# Substitutions in a minibinder against a 2OG-Fe dioxygenase family protein

The target is a 2OG-Fe dioxygenase family protein from Campylobacterales.

Target sequence: MYKKYKFAITAHHALIFCENGRKSTNSPEGIRQDGMDFIMSAFVIDRQNINGAKSIIYANDKKTKIFETILKNGQGIIQPDLNSELWHEVTEISQININEVGYRSSVGFDIEVLE

Starting binder sequence: MLKKFNPREILIVNFYEIKKDGKTFYRTEFEFEGLRFKALFEKITEEPGKAELKIIGFEAEEIKN

This is the structural model for those sequences.
């Protein structure tokens, strides 16, 4: 017998830019948990002309890196959130080619399990 | 039952682009925390650097063995 689950899902778009040699970030709160059962952080739609935007997951001490990667276009990470041992951030971005705007467009999903 | 999740399970999920009838969709299917997830999104903007998605489907069910 298979049980289907119902979910409350919130999608939130994040678009960050960097230009004129200045760095940028979309994670001003830093290392965090969002308080959901799961998160998908983040489905990368388009990254262009940037270094950075490394996804980092820390242990409960918020210092020990458990996992890190640079997500490519078409990739995301799913992980438990509330009551997990995982804390997450995304690093700042900078331009590869300083004569063009750098950007990263992504969608995050906050997922809460409903009965 | 709600706290049976592995508190350290991390999974990279790949989305596959599908173009159909002039529309773009993103589809993924993966197994995570003993559940099989299926998701389908429609891309609703064509502007460069924008990412607006419509959730067409997002479901999971227990994996029975």
């Amino acid at each position: 017998m298979y049980k289907k689950y119902k979910f409350a899902i919130t999608a939130h778009h994040a678009l960050i830019f960097c230009e004129n040699g200045r760095k940028s970030t979309n994670s001003p709160e830093g290392i965090r948990q969002d308080g959901m059962d799961f998160i998908m952080s983040a489905f990368v739609i388009d990254r262009q002309n940037i270094n950075g935007a490394k996804s980092i997951i820390y242990a409960n001490d918020k210092k020990t890196k458990i996992f890190e990667t640079i997500l490519k276009n078409g990739q995301g990470i799913i992980q438990p959130d509330l009551n997990s041992e995982l804390w997450h951030e995304v690093t700042e971005i900078s331009q590869i080619n300083i004569n063009e705007v750098g950007y990263r467009s992504s969608v995050g999903f906050d997922i809460e399990v409903l009965e | 039952m709600l706290k049976k999740f592995n508190p350290r399970e991390i999974l990279i999920v790949n989305f596959y682009e599908i173009k159909k009838d002039g529309k773009t969709f993103y589809r993924t299917e993966f197994e995570f925390e003993g559940l099989r997830f299926k998701a389908l999104f429609e891309k609703i903007t064509e502007e460069p650097g924008k990412a607006e998605l419509k959730i067409i489907g997002f479901e999971a069910e227990e994996i029975k063995n």

All structures and changes in binding described here are computed predictions, not measurements.

## 1. Glu33 to Gln and Phe58 to Trp

Changing binder Glu33 to Gln and Phe58 to Trp is predicted to be beneficial. Loop residue 33 rests against target Phe38 with or without its charge. In strand 4, Trp58 keeps the phenylalanine's contacts with target Ile9 and Ile111 and also reaches Phe109. The larger ring may cover this hydrophobic patch more fully, but neither substitution is tested alone. This candidate becomes the running best.

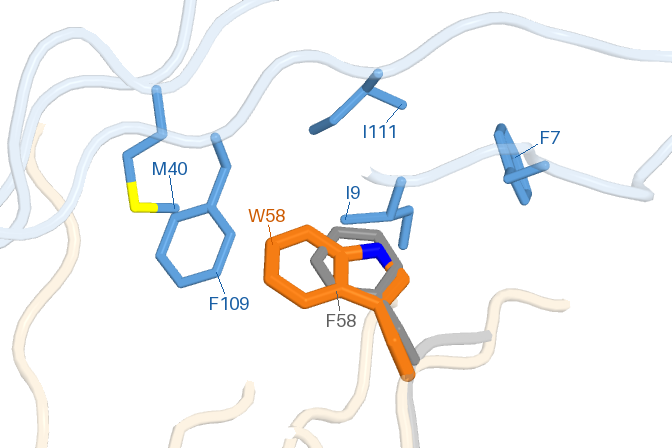
Phe58 to Trp near target Ile9, Phe109 and Ile111, with the old side chain gray, the new one orange and target residues blue. Only one of the repeated predictions is pictured each time, with dashes for its possible hydrogen bonds; the text follows the consensus of the predictions, so the two can differ.

## 2. Pro7 to Gly and Phe15 to Val

The predicted effect of Pro7 to Gly with Phe15 to Val is strongly negative. Loop residue Pro7 lies against target Ser84 and Glu85 and forms a backbone hydrogen bond with the latter, whereas glycine makes no lasting contact. In strand 1, Val15 retains target Phe43 and the backbone bond to Gly74 but loses Met40. The salt bridge from binder Arg8 to target Glu85 also disappears. A more flexible loop and reduced hydrophobic burial could both contribute, and neither substitution is kept.

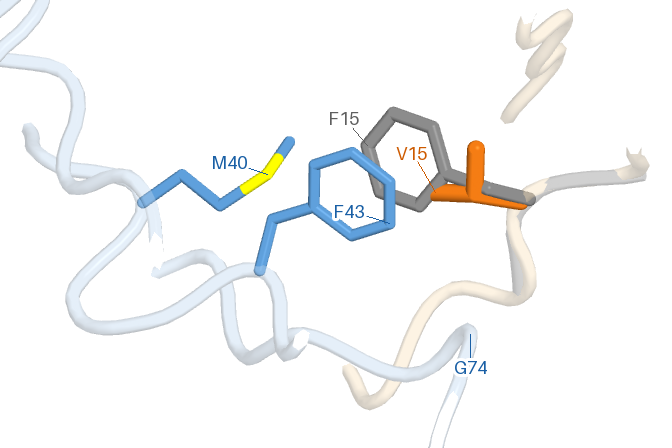
Phe15 to Val beside target Met40, Phe43 and Gly74.

## 3. Phe37 to Trp

Phe37 to Trp, in binder strand 3, has a positive predicted effect. The phenylalanine contacts target Phe7, while the tryptophan spans Phe7 and Ile111. Binder Ile55 also gains target Ile9, and binder Trp58 gains target Met40. The broader indole probably fills out the hydrophobic cluster on these target strands. Trp37 joins the running best.

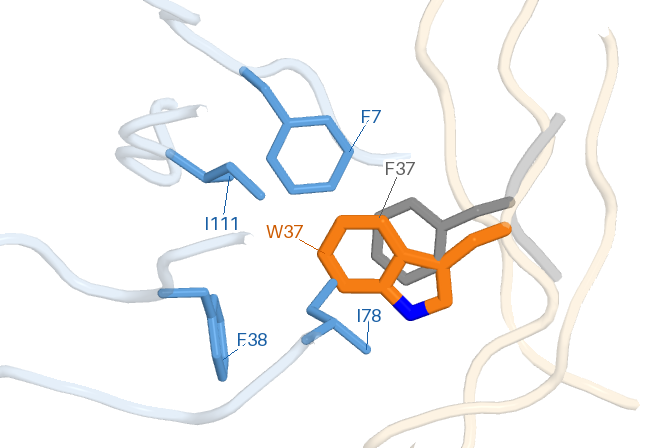
Phe37 to Trp among target Phe7, Phe38, Ile78 and Ile111.

## 4. Asn14 to Leu

Asn14 to Leu is predicted to be neutral. This strand 1 position exchanges a hydrogen bond to target Gln75 for nonpolar contact with the same residue. The two interactions appear to be of similar value, and Asn14 stays.

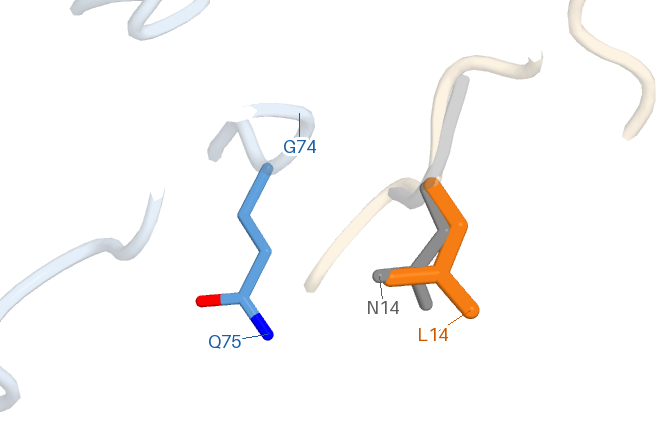
Asn14 to Leu beside target Gly74 and Gln75.

## 5. Tyr26 to His

Changing Tyr26 to His in strand 2 leaves predicted binding about the same. Both rings lie against target Phe43, suggesting that a smaller, more polar aromatic side chain is enough for this contact. The running best keeps tyrosine.

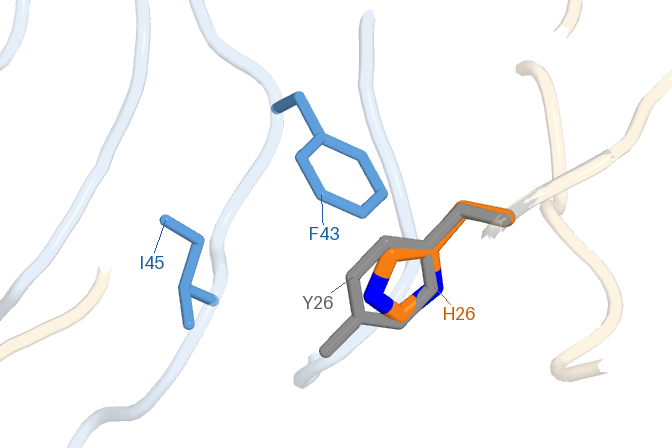
Tyr26 to His near target Phe43 and Ile45.

## 6. Lys50 to Asp

For Lys50 to Asp, the predicted effect is negligible. Lysine in this binder loop only grazes target Ser105, and aspartate is similarly peripheral to target His13 and Ser105. Such slight contact may explain why reversing the charge matters little. The substitution is not retained.

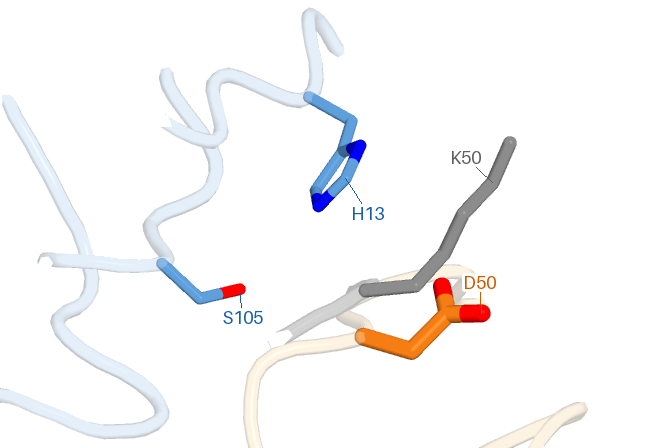
Lys50 to Asp near target His13 and Ser105.

## 7. Phe32 to Val and Lys50 to Met

Together, Phe32 to Val and Lys50 to Met are predicted to be deleterious. From strand 2, Phe32 nestles among target Phe38, Ile78, Gln79 and Pro80, whereas valine scarcely reaches Ile78. Met50 only skims target Ile45 and Ser105. Loss of the aromatic ring is the likelier cause, although the pair does not isolate it. The running best is unchanged.

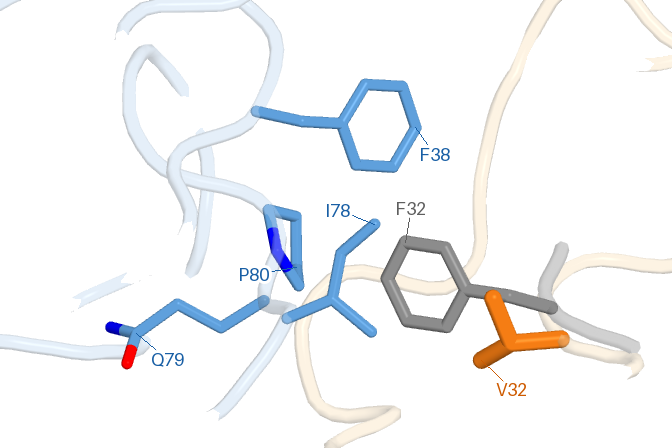
Phe32 to Val with target Phe38, Ile78, Gln79 and Pro80.

## 8. Phe32 to Ser and Glu59 to Ala

The predicted effect of Phe32 to Ser with Glu59 to Ala is negative. Serine gives up the ring's packing and remains only marginally in touch with target Ile78. In strand 4, alanine removes a salt bridge to target Lys4. Either loss could matter, but this and the preceding candidate both suggest that binder position 32 needs hydrophobic bulk. Both substitutions are dropped.

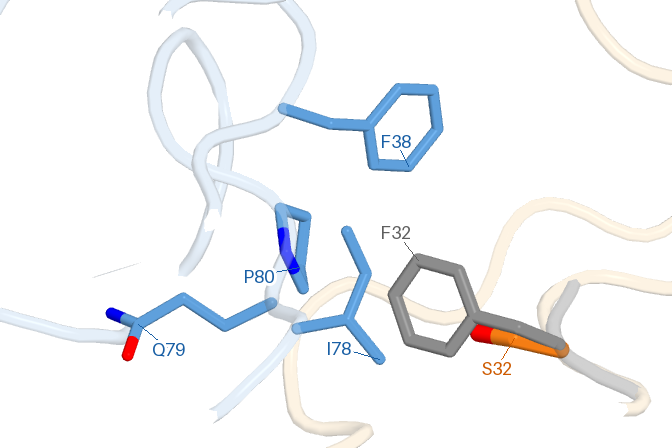
Phe32 to Ser with target Phe38, Ile78, Gln79 and Pro80.

## 9. Pro7 to Thr, Ile10 to Phe and Leu11 to Trp

Combining Pro7 to Thr, Ile10 to Phe and Leu11 to Trp is predicted to be neutral. Thr7 preserves the proline's contacts and adds a hydrogen bond to target Glu85. In the same loop, Phe10 keeps target Ile57, Phe67 and Leu86 and extends to Ile66, Ile77 and Gln79. Trp11, in strand 1, maintains the backbone bond to target Ile78 but stops packing against it, and binder Phe5 and Phe32 lose target Pro80. Gains and losses may cancel, and the candidate is set aside.

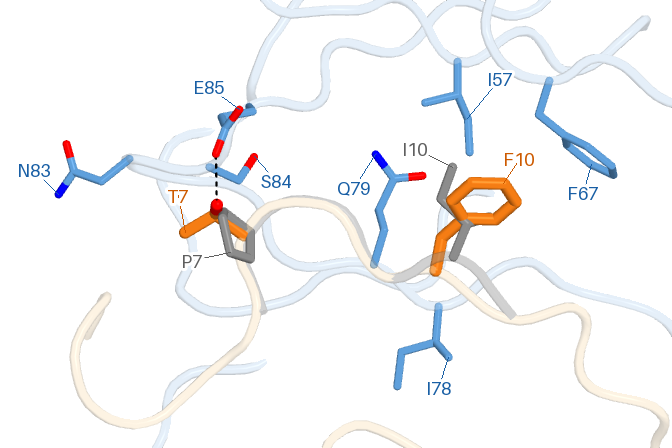
Ile10 to Phe and Pro7 to Thr with target Ile57, Phe67, Gln79, Ser84 and Glu85.

## 10. Pro7 to Ser and Trp58 to Tyr

Little change in binding is predicted for Pro7 to Ser with Trp58 to Tyr. Ser7 keeps the backbone bond to target Glu85 and adds a further hydrogen bond to it. Tyr58 retains target Ile9 and loses Met40, Phe109 and Ile111, but it leans on target Phe7 and hydrogen bonds to that residue's backbone. The new polar interactions may compensate for reduced hydrophobic coverage. Neither substitution is carried forward.

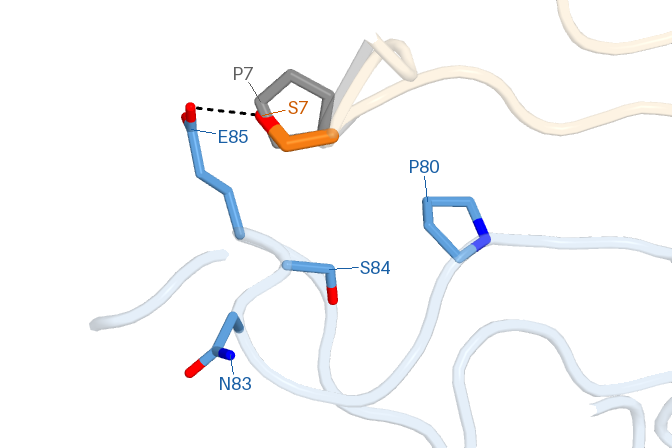
Pro7 to Ser near target Pro80, Asn83, Ser84 and Glu85.

## 11. Glu9 to Met, Gln33 to Ile and Leu35 to Met

Glu9 to Met, Gln33 to Ile and Leu35 to Met have a negative predicted effect as a group. Loop residue 9 stays at the fringe of the interface near target Pro80, residue 33 still meets target Phe38, and residue 35 in strand 3 still meets target Tyr5. Elsewhere, binder Phe5 loses target Asn83 and binder Phe32 loses target Pro80, while other contacts form. The contacts do not clearly explain the outcome, and the running best stands.

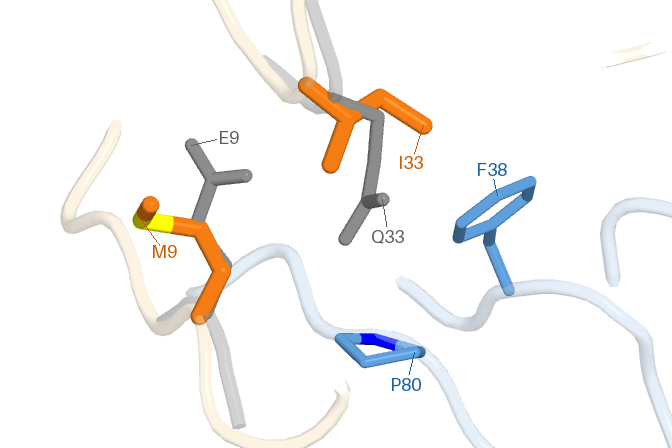
Glu9 to Met and Gln33 to Ile with target Phe38 and Pro80.

## 12. Pro7 to Lys, Ala60 to Arg and Glu61 to Gln

The combination of Pro7 to Lys, Ala60 to Arg and Glu61 to Gln is predicted to be deleterious. Lys7 reproduces the proline's contacts. In strand 4, Arg60 still touches target Phe7 and bonds to the main chain of target Tyr5, but the alanine's backbone-to-backbone pairing is gone. Gln61 loses contact with target Lys4. Disturbed strand pairing and a more positive charge near that lysine are plausible causes that cannot be separated here. None of these substitutions is kept.

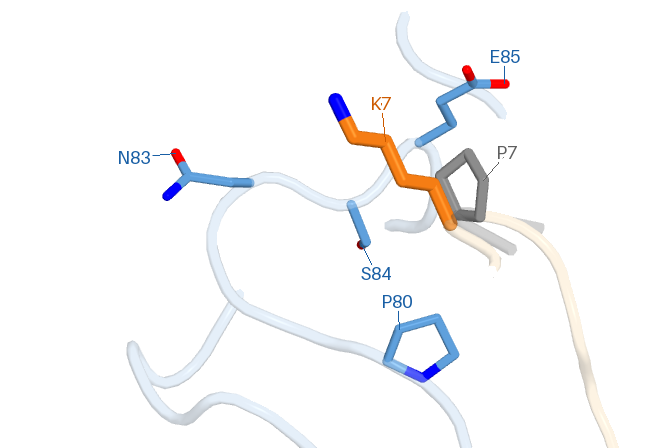
Pro7 to Lys near target Pro80, Asn83, Ser84 and Glu85.

## 13. Trp37 to Ile and Lys50 to Tyr

Pairing Trp37 to Ile with Lys50 to Tyr is predicted to be neutral. Ile37 no longer reaches target Phe7 or Ile111, and binder Trp58 loses target Met40 and Phe109. Tyr50, however, settles against target Leu15, and binder Glu62 engages target Tyr5. These additions may offset the thinner hydrophobic cluster. The running best retains Trp37 and Lys50.

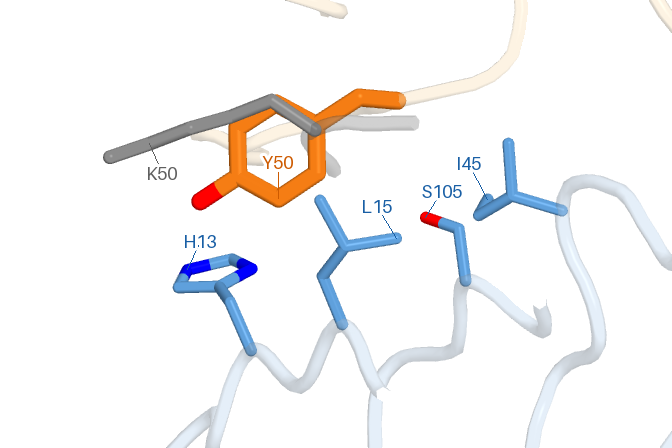
Lys50 to Tyr with target His13, Leu15, Ile45 and Ser105.

## 14. Lys3 to Pro, Phe41 to Leu and Leu53 to Val

For Lys3 to Pro, Phe41 to Leu and Leu53 to Val, the joint predicted effect is positive. In the N-terminal loop, Pro3 rests on target Tyr5, where lysine had no stable partner, and neighbouring Leu2 gains target Val113. Leu41 in strand 3 keeps target Phe109 and adds Phe43. Val53 in strand 4 keeps target Val107 but gives up Phe43 and Ile45. Proline may steady the terminus, and the smaller strand residues may fit together better, but the individual contributions are unresolved. All three enter the running best.

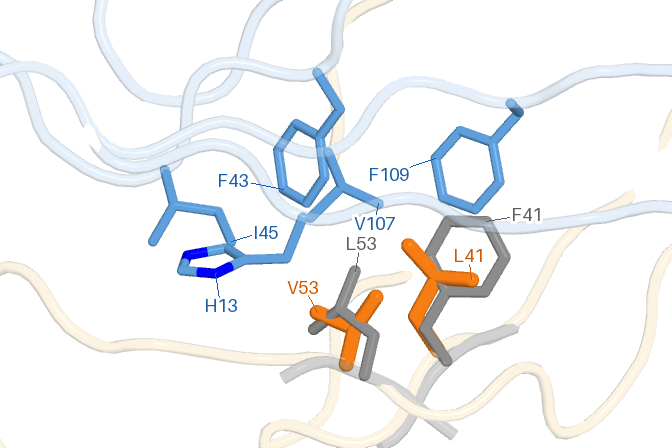
Leu53 to Val and Phe41 to Leu with target Phe43, Ile45, Val107 and Phe109.

## 15. Leu41 to Ile and Glu52 to His

Leu41 to Ile with Glu52 to His has no appreciable predicted effect. Ile41 loses target Phe43 and only brushes Phe109, while residue 52 in strand 4 contacts target His13 in either form. Close packing at position 41 therefore seems dispensable in this pairing. The candidate is not adopted.

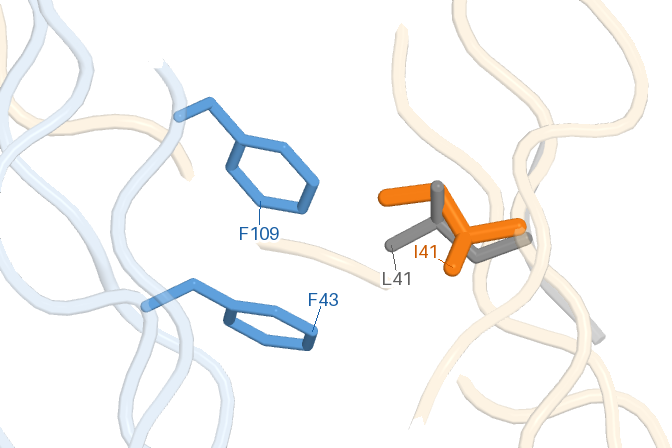
Leu41 to Ile beside target Phe43 and Phe109.

## 16. Gly49 to Val

Changing Gly49 to Val is predicted to be neutral. The loop glycine hardly engages the target, whereas valine meets target Leu15 and Tyr103 and forms a backbone hydrogen bond to Ser105. The contacts do not explain the lack of benefit, though valine might strain a loop suited to glycine. Gly49 remains.

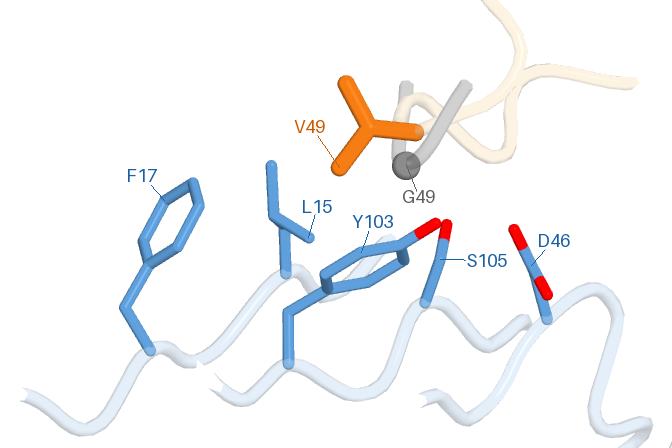
Gly49 to Val near target Leu15, Tyr103 and Ser105.

## 17. Lys64 to Tyr

Predicted binding is essentially unchanged by Lys64 to Tyr. Either side chain lies against target Tyr2 from the binder's C-terminal loop, and a contact between chain ends may be too mobile to favor one over the other. The running best keeps lysine.

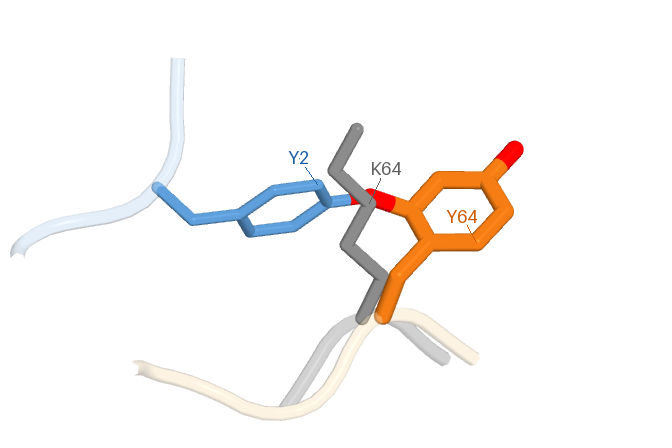
Lys64 to Tyr beside target Tyr2.

## 18. Tyr26 to Phe

The predicted effect of Tyr26 to Phe is neutral. Phenylalanine holds the contact with target Phe43 and adds Ile45, while binder Ile10 loses target Ile66. As with histidine, the outcome suggests that the tyrosine hydroxyl contributes little. The substitution is not carried forward.

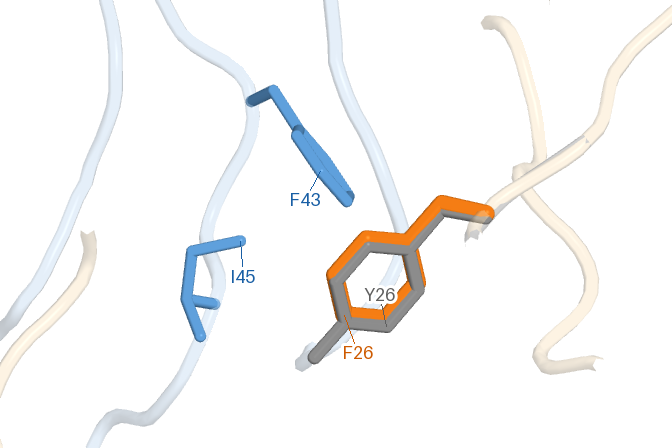
Tyr26 to Phe near target Phe43 and Ile45.

## Final design and target preferences

Candidate 14 is the best overall and is predicted to bind far better than the starting design. It carries Lys3 to Pro, Glu33 to Gln, Phe37 to Trp, Phe41 to Leu, Leu53 to Val and Phe58 to Trp.

Final binder sequence: MLPKFNPREILIVNFYEIKKDGKTFYRTEFEFQGLRWKALLEKITEEPGKAEVKIIGWEAEEIKN

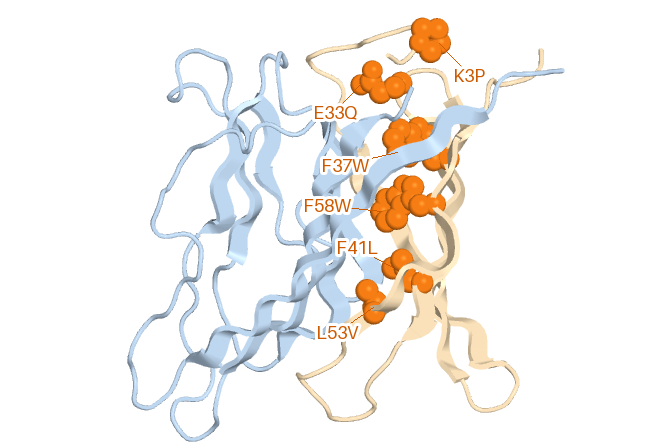
The final complex, with the target pale blue, the binder pale orange and side chains that differ from the start as orange spheres.

The predictions favor a binder that covers the target's hydrophobic strands and pairs with their backbone. Binder Leu11, Val13 and Phe15 bond to target Ile78, Gly76 and Gly74, while binder Ala60 and Glu62 bond to target Tyr5 and Lys3.

Large aromatic side chains suit binder position 32, against target Phe38 and Ile78, and positions 37 and 58, over target Phe7, Ile9 and Ile111. Only Trp37 shows its predicted benefit in isolation, and smaller residues at 37 or 58 are tolerated in candidates that gain other contacts. Pro3, Leu41 and Val53 are favored as a set, so larger is not always better. The substitutions tested alone at binder positions 14, 26, 49, 50 and 64 make little difference, even when they add contacts.

At binder position 7, the predictions accept proline, threonine or serine, each of which preserves the backbone bond to target Glu85. On the evidence of combined substitutions, they disfavor small residues at 32, Met9 with Ile33 and Met35, Lys7 with Arg60 and Gln61, and above all Gly7 with Val15.